# Mutating a minibinder against an acyl carrier protein

The target is an acyl carrier protein from Paraburkholderia, one of a family of small proteins that carry acyl chains between biosynthetic enzymes. The site is a helical, strongly acidic surface with hydrophobic side chains scattered among its carboxylates.

Target sequence: MQTNIEERVKKIIAEKMDIPATGISNGASLVADIGCDSLDLLELVMDVEDEFGLEISDEGAEKLQTVQQVIDYVMAEVAA

Starting binder, 77 residues: SNLSKEEQEALEERIIKIQVPIIVAELEKNPNPESDKELRSRIAAAMRKDAKGLLSYKAKMELFRIVHAKMKPYIKQ

All structures and binding outcomes here come from computation, not experiment. Each trial mutates the baseline, the best binder so far. At first that is the starting design, which the calculation cannot place reliably on the target.

## Trial 1: K37S and M47F

Both mutations fall in binder helix 2, where neither original residue has a dependable contact. The pair is predicted to bind worse. Its placement remains uncertain, so there are no contacts to explain the decline.

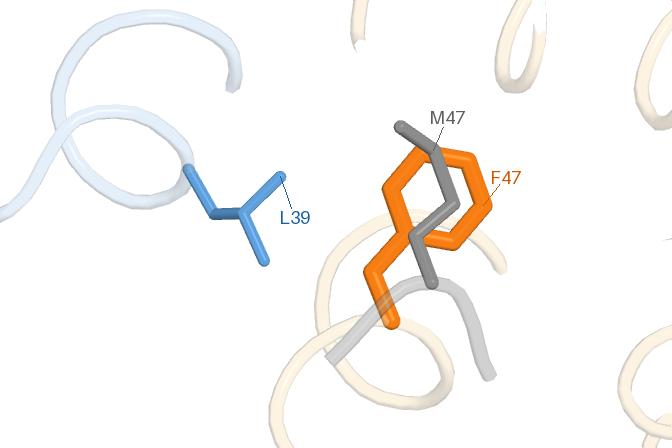
M47F near target L39, with the old side chain in gray, the new one in orange and target residues in blue. The close-ups each come from a single predicted structure, whose polar contacts are dashed; a bond that most other predictions lack is treated as absent in the text.

## Trial 2: M61R

M61, in binder helix 3, has no established partner. With arginine there, predicted binding is improved, and M61R enters the baseline.

A defined binding mode now appears. R61 packs against target L42, forms salt bridges with target E49 and D58, and hydrogen bonds to the target backbone at I56 and S57. Arginine probably suits this spot because its aliphatic stem can lie against leucine while its guanidinium reaches several oxygens.

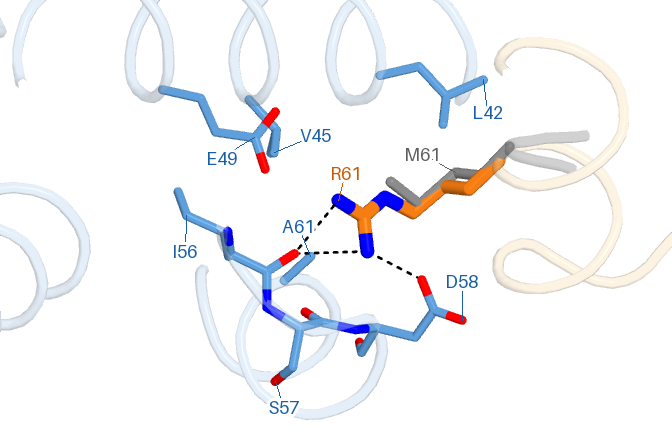
M61R with target L42, E49, I56, S57 and D58.

## Trial 3: R48D and R61Q

Binder R48, in helix 2, pairs with target D37 and D40 and leans on target L39; R61 makes the contacts just described. Replacing both is strongly disfavored by the calculation, and the complex becomes ill defined. Losing two positive charges and adding a negative one against an acidic surface is a plausible cause, though the mutations cannot be separated.

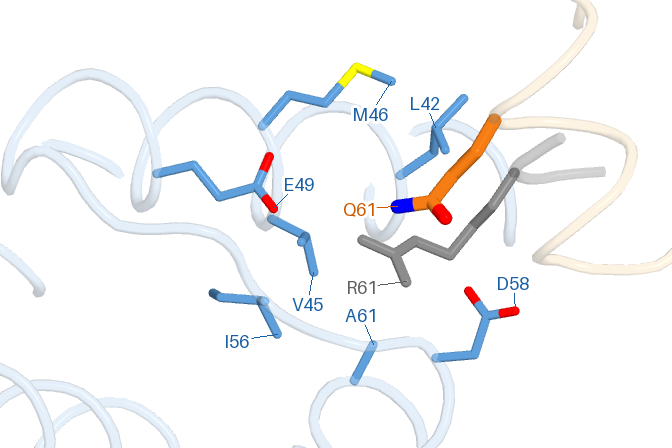
R61Q with target L42, E49, I56 and D58.

## Trial 4: R40Y

From helix 2, binder R40 rests on target M46 and bridges to target D47 and D50. The tyrosine variant is predicted to bind far worse and has no reliable orientation. An aromatic ring could pack against methionine, but the missing charge probably matters more.

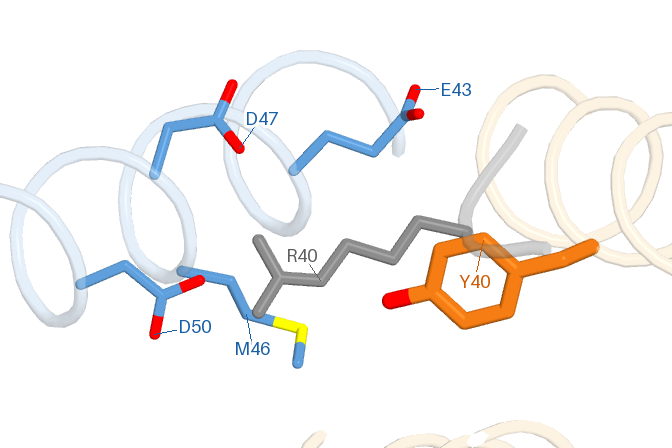
R40Y laid onto the earlier design's pose, with target E43, M46, D47 and D50.

## Trial 5: K60P

Binder K60, in helix 3, hydrogen bonds to target S38. Proline is predicted to diminish binding. It only grazes target S38 and L42, and in helix 2, binder R40 loses target D47 and binder S41 loses its backbone hydrogen bond to target E43. Proline has no amide hydrogen and may disturb the helix while offering little packing in return.

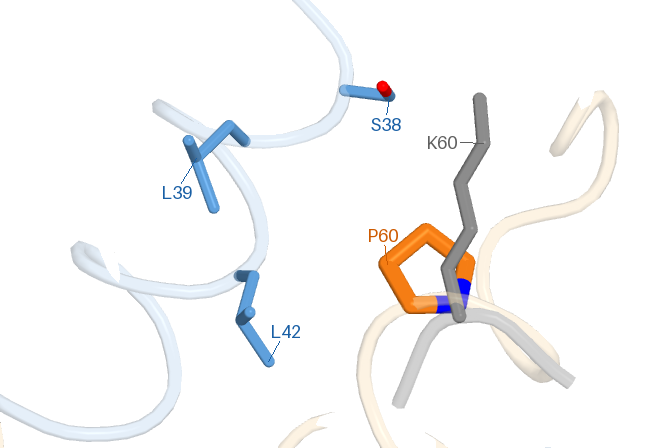
K60P with target S38, L39 and L42.

## Trial 6: Y57L and K58L

Early in binder helix 3, Y57 contacts target L41, L42, A61 and E62, while K58 lies against target D58. The double mutant is favored by the calculation, and both leucines join M61R in the baseline.

L57 retains target L41, L42 and A61, and L58 touches target D58 and E62. Binder R48 gains a salt bridge to target E43, and binder K60 now packs against target S38 and L39. The two helix 2 contacts lost with K60P disappear here too, as does an unfavorable approach between binder D36 and target D50. The binder may be settling into a better fit, but neither leucine can be credited alone.

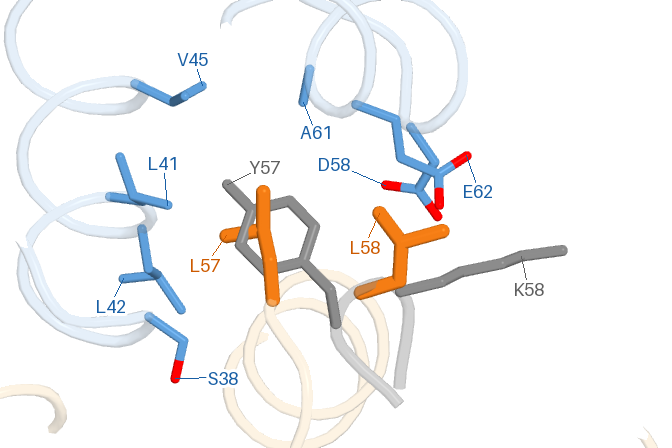
Y57L and K58L with target L41, L42, D58, A61 and E62.

## Trial 7: R61A

Binder R61 now packs against target L42 and A61, hydrogen bonds to the target I56 backbone and pairs with target D58. Cutting it back to alanine sharply reduces predicted binding, and the placement becomes uncertain. Since methionine also gave no defined complex, length alone seems insufficient; the charged tip is likely important.

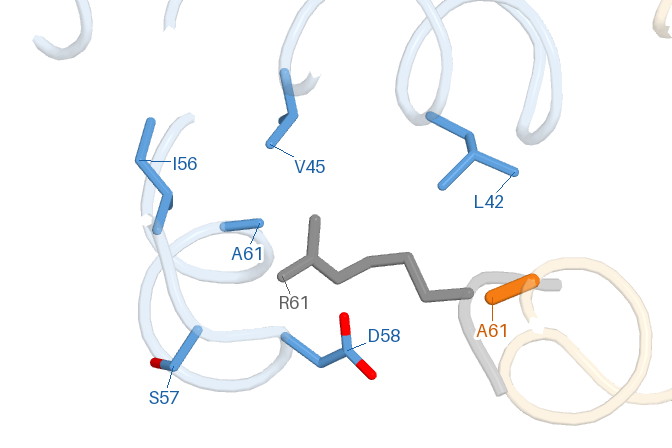
R61A with target L42, I56, D58 and A61.

## Trial 8: M47F and F64W

Binder M47 touches target L39, and F64, in helix 3, covers target L42 and M46. Enlarging both is predicted to be highly deleterious, leaving no dependable model of the interface. The bigger rings may crowd this hydrophobic patch, although either mutation could be responsible.

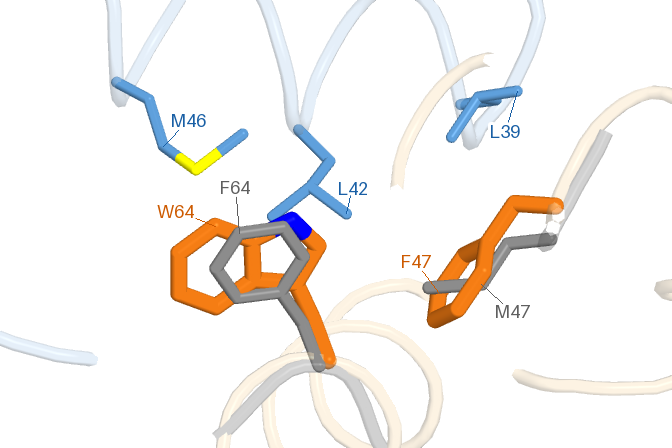
F64W and M47F with target L39, L42 and M46.

## Trial 9: D50F

The binder's own D50 sits in helix 2 and makes no lasting contact with the target. Predicted binding is greatly reduced with phenylalanine.

F50 finds no partner either. Binder L57 loses target L41 and A61, and binder K60 stops packing against target S38, although binder R40 regains target D47. The effect appears indirect, perhaps through the arrangement of the binder's helices, and local contacts do not explain it.

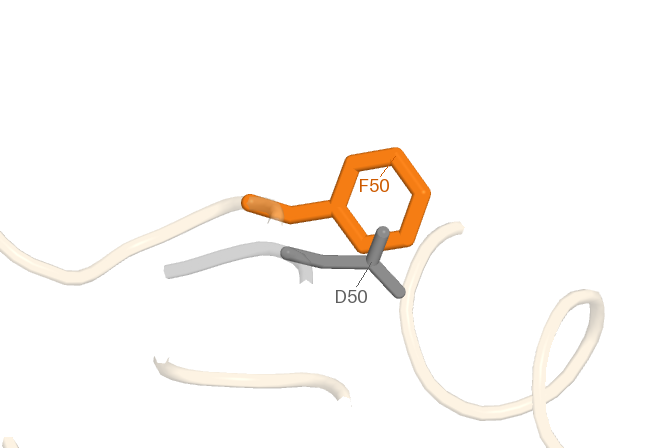
D50F, with no target residue close enough to be drawn.

## Trial 10: R40Y and L58M

In this baseline, binder R40 pairs with target D50, and binder L58 rests against target D58 and E62. The calculation strongly disfavors the combination and cannot settle on an orientation. R40Y alone did much the same earlier, so this says little about methionine at binder position 58.

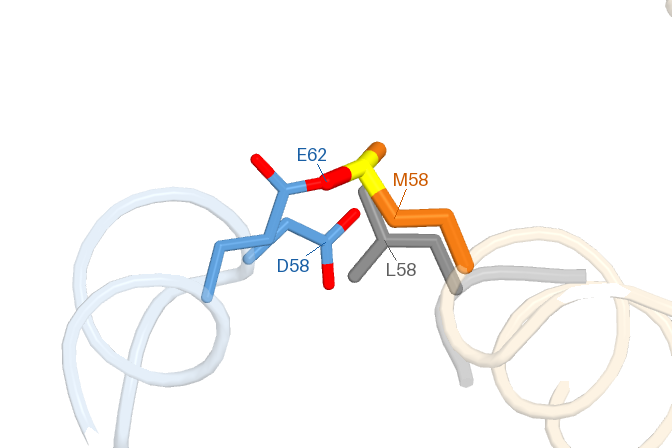
L58M with target D58 and E62.

## Trial 11: R40N

A small polar side chain replaces binder R40, the partner of target D50. This variant is predicted to bind much worse, with no trustworthy placement. Asparagine and tyrosine differ greatly in size but are both neutral, which suggests that the position needs a positive charge able to reach the carboxylate.

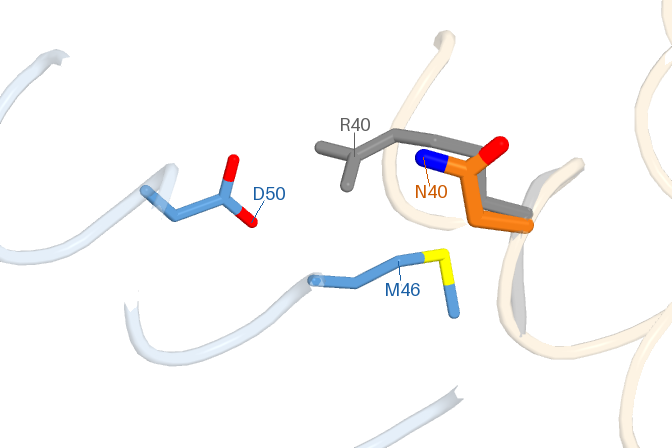
R40N laid onto the earlier design's pose, with target M46 and D50.

## Trial 12: L55T and L57T

Binder L55, in the loop before helix 3, just brushes target S38, while L57 packs against target L41, L42 and A61. The two threonines are predicted to diminish binding severely.

T55 has no steady partner, and T57 makes only slight contact with target S38. Binder L58 loses target E62, binder K60 loses target L39, and binder R61 loses its hydrogen bond to target I56. Threonine may be too short and polar to hold this end of the helix down, though either position could contribute.

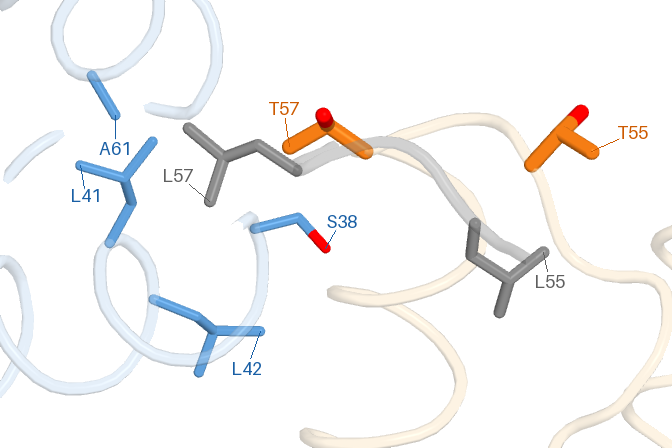
L57T and L55T with target S38, L41, L42 and A61.

## Trial 13: R61Y and R65Y

One turn apart on binder helix 3, R61 and R65 both form salt bridges with target D58, and R61 also contacts target L42, I56 and A61. With two tyrosines, predicted binding is heavily reduced and no clear binding mode survives. The likely reason is that neither ring can balance the aspartate's charge, but the contribution of R65 is not isolated.

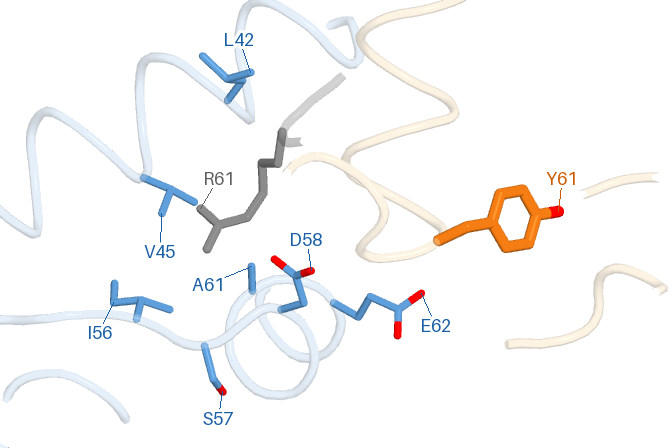
R61Y laid onto the earlier design's pose, with target L42, I56, D58 and A61.

## Trial 14: L55H and L57I

Histidine replaces binder L55 beside target S38, and isoleucine replaces binder L57 against target L41, L42 and A61. The pair is predicted to bind far worse.

Neither new residue holds a contact, and binder R48 loses its bridge to target E43. Like threonine, isoleucine branches close to the backbone and may fit poorly here. Both trials also change the loop residue, however, so that explanation is tentative.

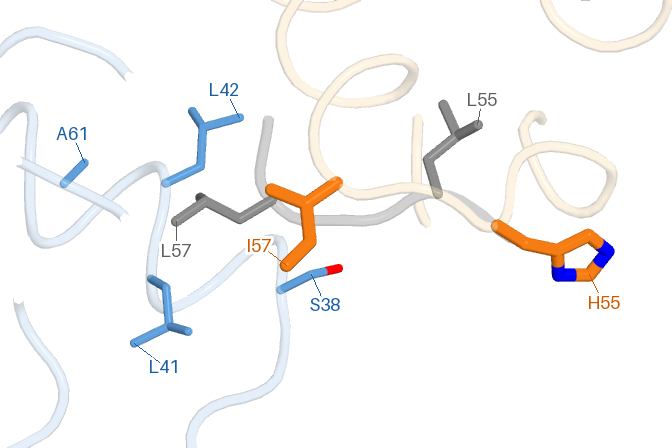
L57I and L55H with target S38, L41, L42 and A61.

## Trial 15: R40Y and L57Q

These mutations alter binder R40, paired with target D50, and binder L57, seated on target L41, L42 and A61. Together they are predicted to be very deleterious, and the binder's position becomes uncertain. Glutamine is a polar match for a nonpolar patch, but R40Y could account for the whole result.

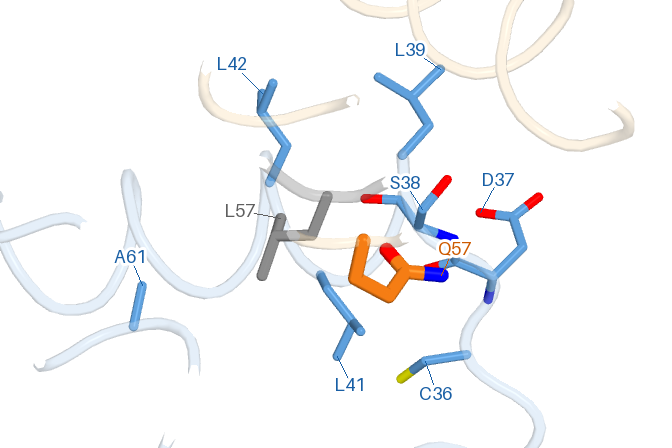
L57Q laid onto the earlier design's pose, with target S38, L41, L42 and A61.

## Trial 16: M47P and R65L

Binder M47 lies against target L39, and binder R65 pairs with target D58. This variant is heavily disfavored by the calculation and lacks a reliable placement. Proline could kink helix 2, and leucine cannot form the salt bridge; either might suffice.

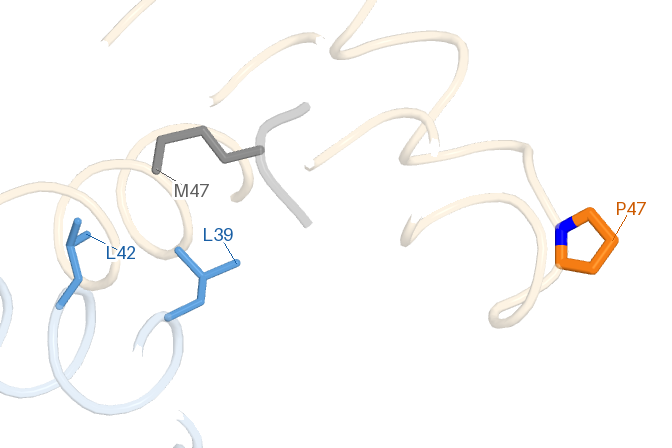
M47P with target L39 and L42.

## Trial 17: L57F

Binder L57, on target L41, L42 and A61, is now changed alone. Predicted binding is essentially unchanged, and the baseline keeps leucine.

F57 covers the same residues, while binder R61 regains its salt bridge to target E49 and its hydrogen bond to the target S57 backbone. The patch apparently accommodates either leucine or a ring, and the extra polar contacts bring no clear predicted advantage.

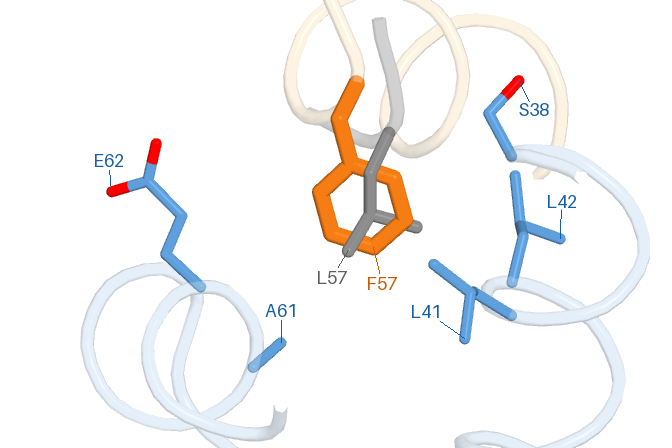
L57F with target L41, L42 and A61.

## Trial 18: L55F

Binder L55 has only its glancing contact with target S38. Phenylalanine here is predicted to be deleterious, and it makes no lasting contact. So small a contact change hardly explains the outcome. Leucine may help shape the loop, in which case the earlier threonine and histidine substitutions could also have carried a cost.

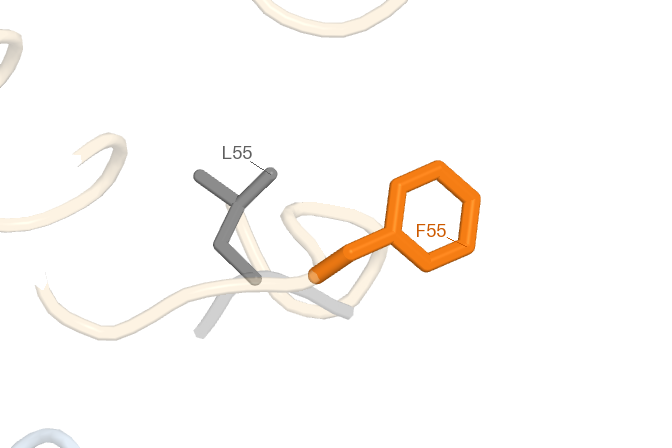
L55F, with no target residue near enough to be drawn.

## Trial 19: K60F

Binder K60 hydrogen bonds to target S38 and packs against target S38 and L39. Phenylalanine is predicted to boost binding greatly, and K60F is carried forward.

F60 gives up the hydrogen bond but keeps both packing partners. A broad, rigid ring probably covers this spot better than flexible lysine or compact proline. Even on an acidic target, a lysine with no salt bridge can be worth replacing.

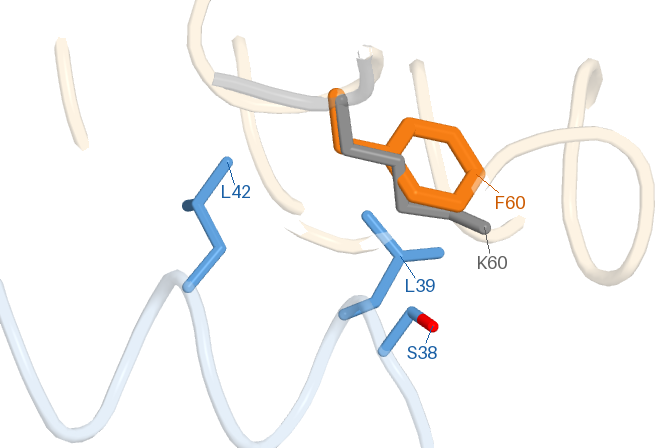
K60F with target S38, L39 and L42.

## The final design

The best design carries Y57L, K58L, K60F and M61R, all in helix 3. It is predicted to bind far better than the start, through a confidently modelled interface.

Final sequence: SNLSKEEQEALEERIIKIQVPIIVAELEKNPNPESDKELRSRIAAAMRKDAKGLLSLLAFRELFRIVHAKMKPYIKQ

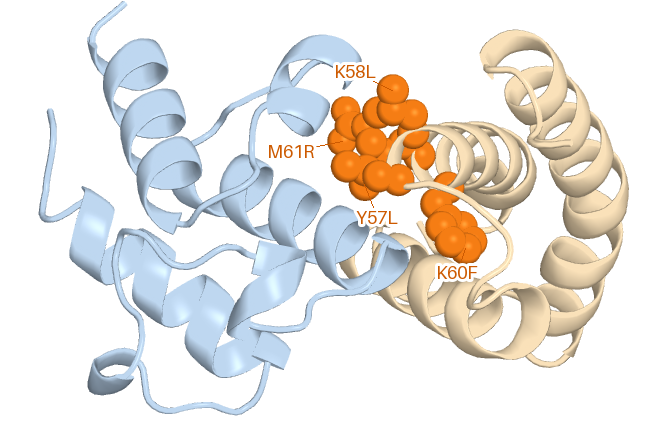
The final complex, with the target in pale blue, the binder in pale orange and side chains that differ from the start as orange spheres.

## What this target wants from a binder

The predictions favor a hydrophobic center flanked by arginines. Binder M47, L57, F60 and F64 cover target L39, L41, L42, M46 and A61. Position 57 takes leucine or phenylalanine, and phenylalanine is strongly preferred to lysine at 60. At the edges, binder A44 touches target E43, binder L58 rests on target D58 and E62, and binder L55 makes a backbone hydrogen bond with target S38.

Around that center, binder R40 pairs with target D50, binder R48 with target D37, D40 and E43, and binder R61 and R65 with target D58. Single mutations support R40 and R61 most directly; R48 and R65 are changed only in pairs.

The calculations argue against removing these charges, putting proline into the contacting helices, or enlarging binder positions 47 and 64 together. They also favor keeping binder L55 and D50, which matter more than their sparse contacts suggest.